Tuning a nanobody against a bacterial DUF5615 domain-containing protein

The surface this nanobody covers is mostly helical, with some neighbouring loop and a short strand at the target's C-terminal end. The target is a bacterial DUF5615 domain-containing protein, possibly just one domain of it. All structures and outcomes here come from computer prediction, and none is measured.

Target sequence: MKIYADENIERSIVEGLRRRRIEVISARELGYHGKSDEFHIKKASELKAVILTHDVDFIKMAQEAKANHCGIIFSHPKNVTIGQCIRDVELIVSILTDEDMQNHIEFL

Starting nanobody: QVQLVESGGGLVQAGGSLRLSCAASGSIGNINTMGWYRQAPGKERELVAAILRRGAKLYADSVKGRFTISRDNAKNTVYLQMNSLKPEDTAVYYCNFLEYDGSSDYDDDSEYWGKGTPVTVSS

In silico complex, binder last:
Amino acid sequence: MKIYADENIERSIVEGLRRRRIEVISARELGYHGKSDEFHIKKASELKAVILTHDVDFIKMAQEAKANHCGIIFSHPKNVTIGQCIRDVELIVSILTDEDMQNHIEFL
Amino acid sequence: QVQLVESGGGLVQAGGSLRLSCAASGSIGNINTMGWYRQAPGKERELVAAILRRGAKLYADSVKGRFTISRDNAKNTVYLQMNSLKPEDTAVYYCNFLEYDGSSDYDDDSEYWGKGTPVTVSS
């Protein structure tokens, strides 16, 4: 399972997941500043990656949507610490398959 | 210091049921994620089920439809209801709690493990 971290996901989360041998594609590292949520959903789908985001707009787009996606993990930055986010993403990656995540939204 | 105490293990015939409990003793802050792991003889410890902070339940494929994780936040207790047990479920079962410490550094999160409760499923 690949993770596509949007531009707002903390570097510590990206690095913590990589230390746990999880493949993480960082929108920040690719220079995708200022891109729309639609751009990120499309990019993640092309990469067959689950989106990790703090942005509720991805959820709204998926729910109203029309867009299929490979999965979304939502972490509210005020309610979920960096460590909790890393730990819960590790649990999801260890138990759920890419098929389980298709068009699925996991709230942390 | 926090200690986790598992109970409910034992010997059961195939097709039977067991309910495991794991309670935290001592003073605990905000517990976020609770889980059950198991380790069979000669195998690595594997995740069986987890319940996330917001109540989402995750299950290994090998136990889906047979096991149910639940929790009682007032008692800081996590449960594993194990139905339709099979000999391959034979293992020592461990509970695991992740405590939220308020830090942005993930290395500071406290993780607690129980001592384990043995489960034997005879054919």
């Amino acid at each position: 399972m690949k993770i596509y971290a949007d531009e707002n996901i903390e570097r510590s989360i990206v690095e913590g997941l990589r230390r746990r041998r999880i493949e993480v594609i960082s929108a920040r590292e690719l220079g995708y500043h200022g891109k729309s949520d639609e751009f990120h959903i499309k990019k993640a789908s092309e990469l067959k990656a689950v989106i990790l985001t703090h942005d509720v707009d991805f959820i709204k787009m998926a729910q109203e949507a029309k867009a299929n996606h490979c999965g979304i993990i939502f972490s509210h930055p005020k309610n979920v610490t960096i460590g909790q986010c890393i730990r819960d993403v590790e649990l999801i990656v260890s138990i759920l398959t890419d098929e389980d995540m298709q068009n699925h939204i996991e709230f942390l | 210091q926090v200690q986790l105490v598992e109970s409910g293990g034992g010997l059961v015939q195939a097709g039977g049921s067991l309910r495991l409990s794991c309670a935290a003793s001592g003073s605990i802050g905000n517990i976020n994620t609770m889980g059950w792991y198991r380790q069979a003889p000669g195998k690595e410890r594997e995740l069986v089920a987890a319940i996330l902070r917001r109540g989402a339940k995750l299950y290994a494929d090998s136990v889906k439809g047979r096991f149910t994780i639940s929790r009682d936040n007032a008692k800081n207790t996590v449960y594993l209801q194990m139905n339709s047990l099979k000999p391959e479920d034979t293992a020592v079962y461990y509970c695991n709690f992740l405590e939220y410490d308020g830090s942005s550094d993930y290395d500071d999160d406290s993780e607690y493990w129980g001592k384990g409760t043995p489960v034997t499923v005879s054919s």

Numbering runs straight along each chain and follows no antibody scheme. Each design adds one mutation to the current lead, initially the starting nanobody, which the model cannot place on the target with confidence.

The Y59V variant, altered in CDR2, gets a predicted verdict of detrimental. Valine replaces an aromatic ring with a short, branched side chain. Neither version has a reliable binding position, so contacts can't explain the drop, and Y59 stays.

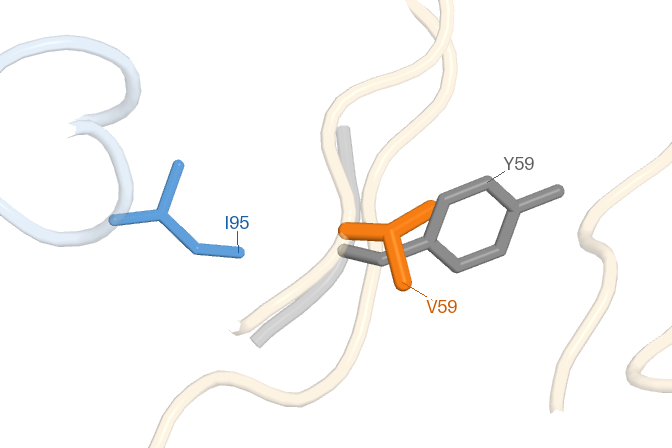
Y59V near target I95, with the old side chain in gray, the new one in orange and target residues in blue. Only one of the repeated predictions is pictured each time, with dashes for its possible hydrogen bonds; the text follows the consensus of the predictions, so the two can differ.

The T33S substitution in CDR1 is predicted to enhance affinity. The nanobody now settles into a definite position, with S33 just brushing target L91. Serine keeps threonine's hydroxyl and drops its methyl, so my guess is that space here is tight. This becomes the current lead.

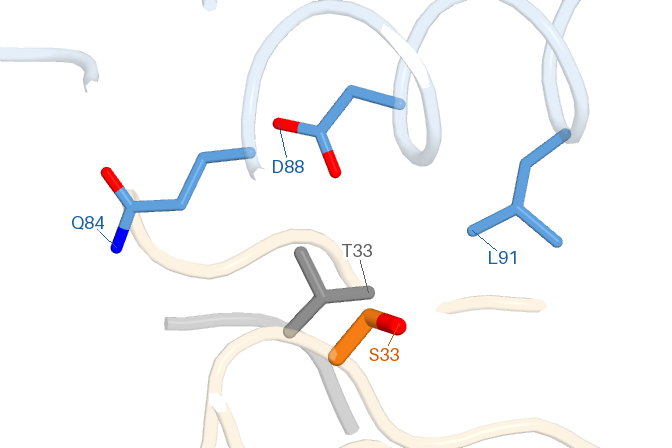
T33S with target Q84, D88 and L91.

With mutation S104D in CDR3, predicted affinity is essentially flat. Serine grazes target I82 and G83, and aspartate adds only a light touch on target T81. The new charge finds no partner, which may be why it makes so little difference. The lead keeps S104.

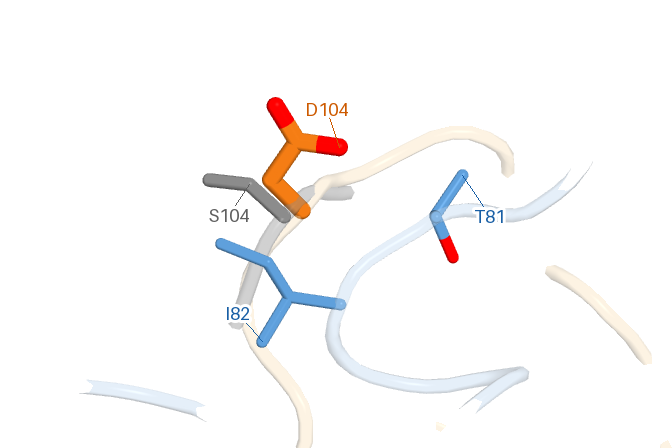
S104D beside target T81 and I82.

For R54Y in CDR2, the modelled consequence for complex formation is a large loss. Arginine lies against L108, the target's last residue, whereas the tyrosine variant has no dependable placement. A stiff, neutral ring is probably a poor substitute for a long, flexible, positive side chain here. R54 stays.

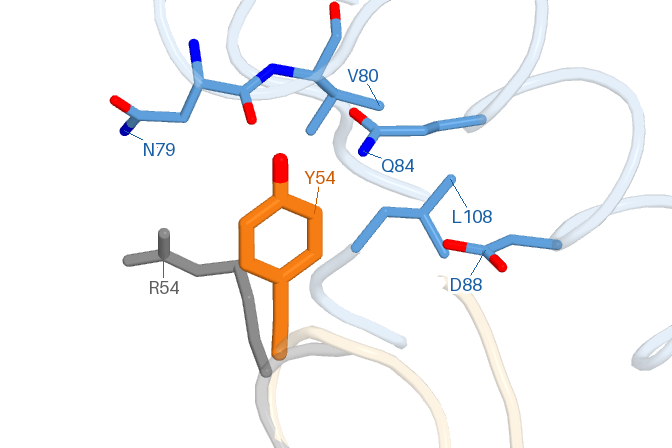
R54Y overlaid on the earlier design's pose, with target N79, V80, Q84, D88 and L108.

Computed against the current lead, L98I in CDR3 is about even for binding. Both side chains rest against target R87, whose long carbon stem can serve as a hydrophobic surface. That contact seems indifferent to where the side chain branches, and L98 is retained.

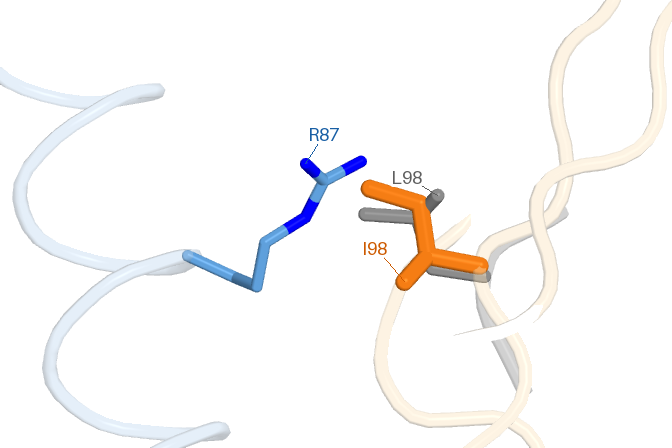
L98I next to target R87.

The Y59W variant in CDR2 is predicted to be strongly detrimental. In the current lead, tyrosine only skims target I95 and L96, yet with tryptophan the model can no longer position the nanobody reliably. Such light contacts don't account for so large a drop. Y59 stays.

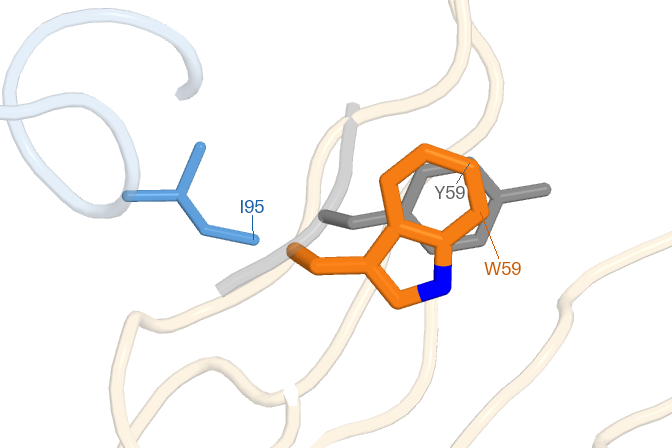
Y59W near target I95.

The Y59D substitution is expected to reduce affinity. Tyrosine's faint contact with target I95 and L96 again gives way to an uncertain placement. A carboxylate is a poor match for those greasy residues, but valine and tryptophan also lose, so charge can't be the whole explanation. The lead is unchanged.

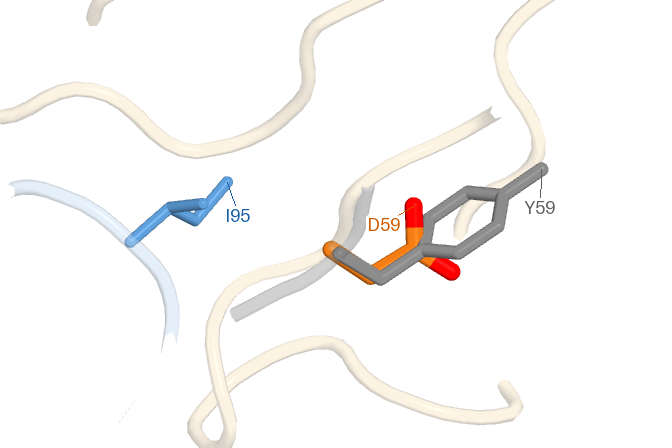
Y59D shown with target I95.

With mutation R53N in CDR2, predicted affinity goes sharply up. Arginine packs against target Q84 and hydrogen bonds to the backbone of target N79. Asparagine keeps the packing and trades that bond for one to Q84, while its own backbone bonds to target D88.

The surroundings shift too. Binder S33 gains a hydrogen bond to target D88, and binder L47 and A50 settle against target L91. Meanwhile binder N32, L58 and A60 lose their packing against target Q84, L91 and I95, respectively. I read this as the shorter amide letting the loop seat better on the helix's polar patch. This design is the new lead.

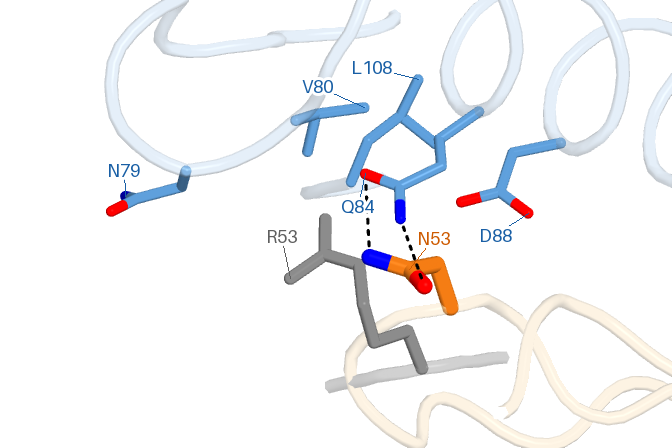
R53N among target N79, V80, Q84, D88 and L108.

For N32A in CDR1, the computed consequence is a large loss in binding. Asparagine and alanine both make only glancing contact with target Q84, so the contacts don't explain it. The amide might help shape the loop. N32 is kept.

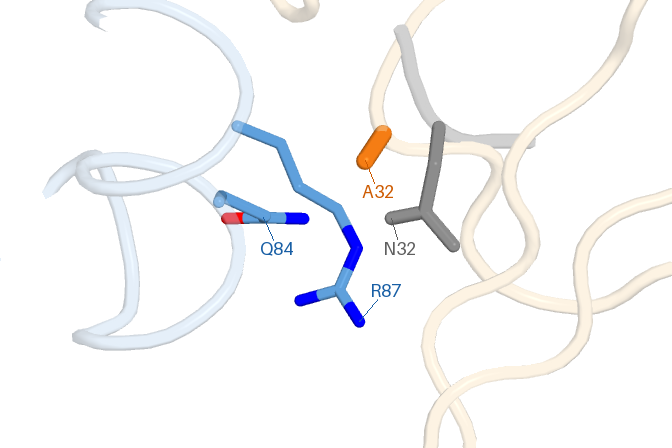
N32A with target Q84 and R87.

Computed against the current lead, S33G in CDR1 is strongly negative for binding. Serine hydrogen bonds to target D88, and the glycine variant has no trustworthy placement. Glycine removes the hydroxyl and makes the backbone more flexible, and either could contribute. S33 stays.

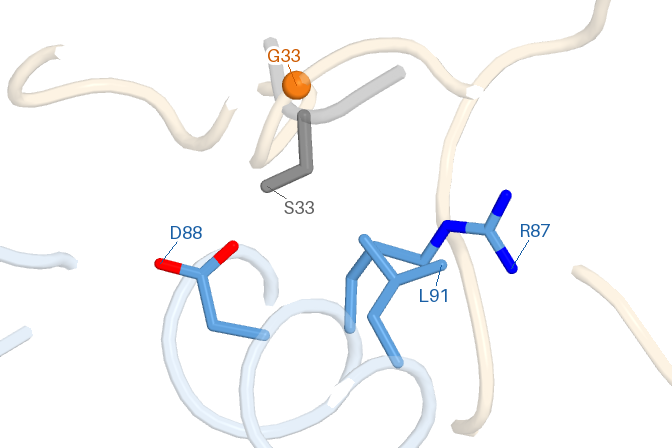
S33G superimposed on the earlier design's pose, with target R87, D88 and L91.

The A56I variant in CDR2 gets a predicted verdict of strongly detrimental. Alanine sits lightly against E106 and F107 in the target's strand, while isoleucine leaves the binding position uncertain. There may simply be no room for a bulky, branched side chain. The lead keeps A56.

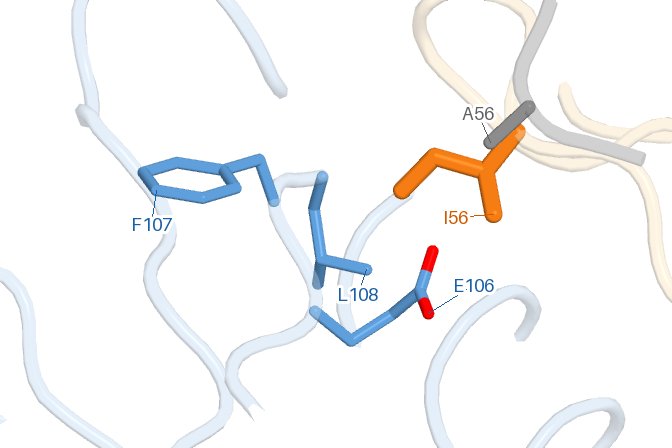
A56I laid over the earlier design's pose, with target E106, F107 and L108.

The Y59I substitution in CDR2 is predicted to lower affinity. Both residues just graze target I95, and the variant even adds packing of binder A60 on target I95 and binder Y106 on target I86. The contacts therefore don't explain the loss. Since small, large, charged and aliphatic replacements all do worse, tyrosine may be supporting the nanobody's own structure. It stays.

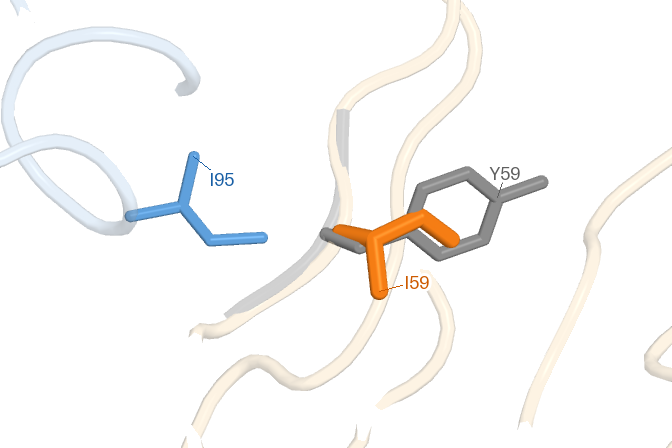
Y59I alongside target I95.

With mutation R54K in CDR2, predicted affinity is down. Lysine preserves the packing on target L108 and the hydrogen bond to its backbone, but loses arginine's packing on target N79. Taken with the tyrosine result, this suggests that arginine's reach and broad, flat tip matter beyond its charge. R54 remains.

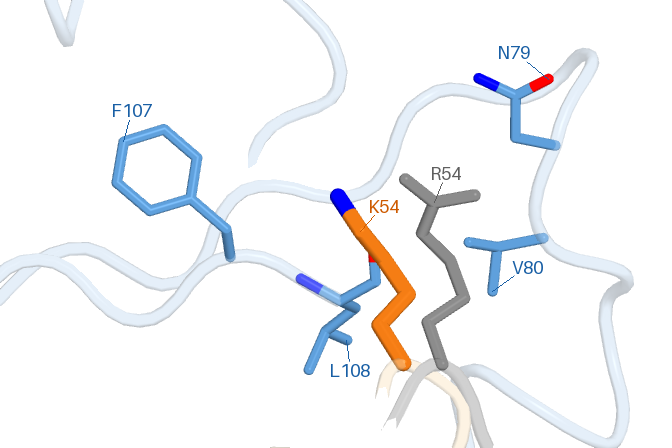
R54K with target N79, V80, F107 and L108.

For Y100L in CDR3, the modelled consequence for complex formation is a gain. Tyrosine lies against target G83, whereas leucine packs on target Q84. Elsewhere, binder Y106 gains packing on target I86, and binder D109 gains a salt bridge to target R87. The hydrogen bond to target D88 passes from binder S33 to N32, and binder L47 and A50 lose their packing on target L91. The smaller side chain plausibly lets CDR3 fit the helix better. This becomes the current lead.

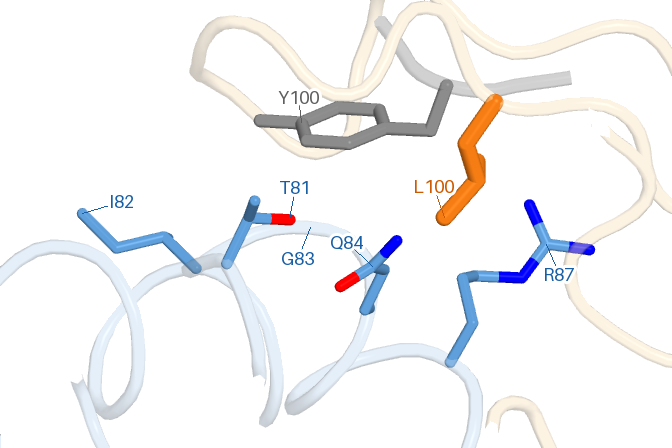
Y100L with target T81, I82, G83, Q84 and R87.

Computed against that lead, S33M in CDR1 is strongly negative for binding. Serine now only brushes target D88 and L91, but with methionine the model loses confidence in the placement. Serine has outdone threonine, glycine and methionine, so the site seems to suit a very small polar side chain. S33 is kept.

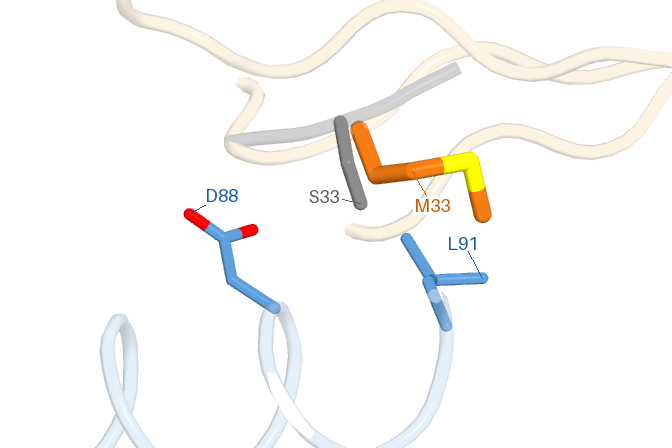
S33M overlaid on the earlier design's pose, with target D88 and L91.

The D109E variant in CDR3 is predicted to be roughly inconsequential. Both acids form salt bridges with target R20 and R87, whose flexible side chains can presumably accommodate the extra length. Hydrogen bonds from binder N32 to target D88 and from binder Y106 to target R19 disappear with little net effect. The lead keeps D109.

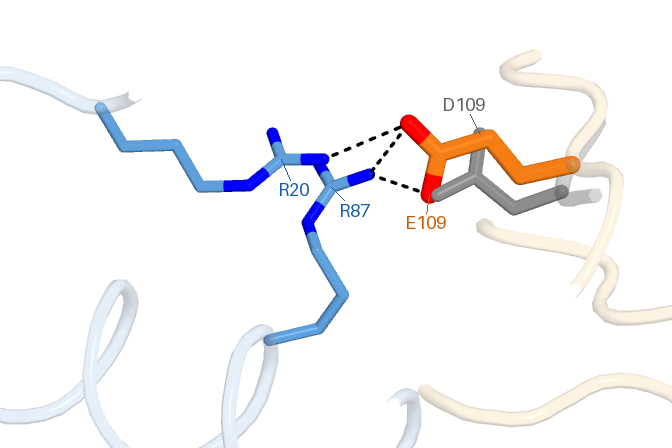
D109E with target R20 and R87.

The L58I substitution in CDR2 is expected to reduce affinity severely. Leucine nestles against target I92 and I95, while the isoleucine variant can't be placed with confidence. The two are the same size, so shape is the likely issue, with isoleucine branching closer to the backbone. L58 stays.

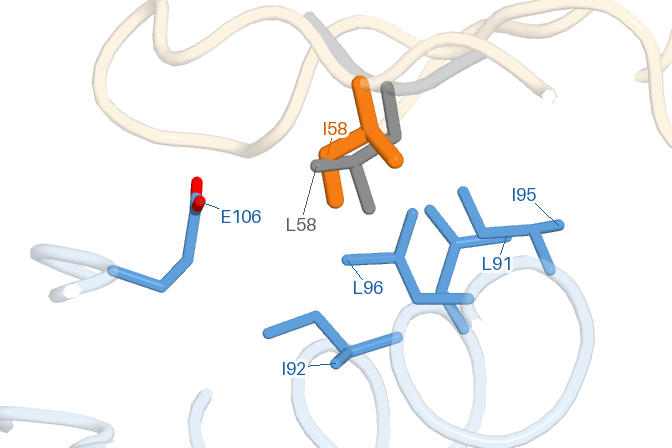
L58I with target L91, I92, I95, L96 and E106.

The best design overall carries T33S, R53N and Y100L. Its predicted binding is far better than that of the starting nanobody, though the modelled interface is only moderately certain.

Final nanobody: QVQLVESGGGLVQAGGSLRLSCAASGSIGNINSMGWYRQAPGKERELVAAILNRGAKLYADSVKGRFTISRDNAKNTVYLQMNSLKPEDTAVYYCNFLELDGSSDYDDDSEYWGKGTPVTVSS

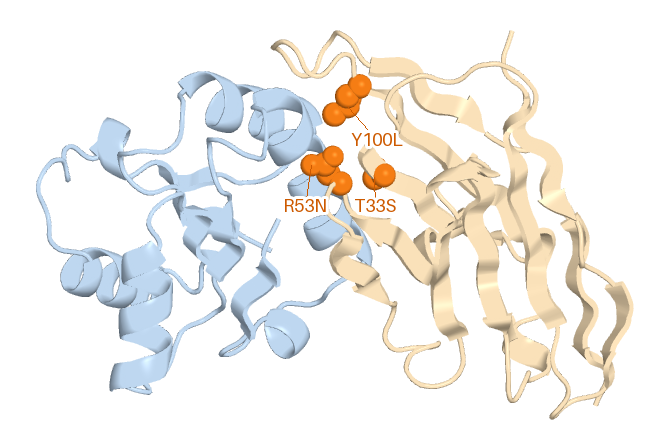
The whole final complex, with the target in pale blue, the binder in pale orange and side chains that differ from the start as orange spheres.

So what does this target want? At its polar patch around Q84 and D88, the predictions favor compact binder residues: hydrogen-bonding asparagines at 53 and 32, a serine at 33, and a leucine at 100 to pack on Q84. The target's hydrophobic stretch of L91, I92 and I95 is covered by binder L47, L52 and L58, although only 58 is tested. At the target's C-terminal end, the predictions favor arginine at binder position 54, reaching both N79 and L108, and a small alanine at 56.

The target's arginines are met by CDR3 acids in the model, with binder D107 pairing with R19, D109 with R20 and R87, and E111 with R87. Binder Y106 lies across target G16, R19 and I86. In the framework, binder K64 pairs with target D100, while binder D61 sits near that same acid, a possible repulsion that remains untested.

The predictions tolerate leucine or isoleucine at binder position 98, serine or aspartate at 104, and either acid at 109. They argue against extra bulk at 33 or 56, glycine at 33, alanine at 32, isoleucine at 58, and replacing R54 or Y59, however lightly that tyrosine touches the target.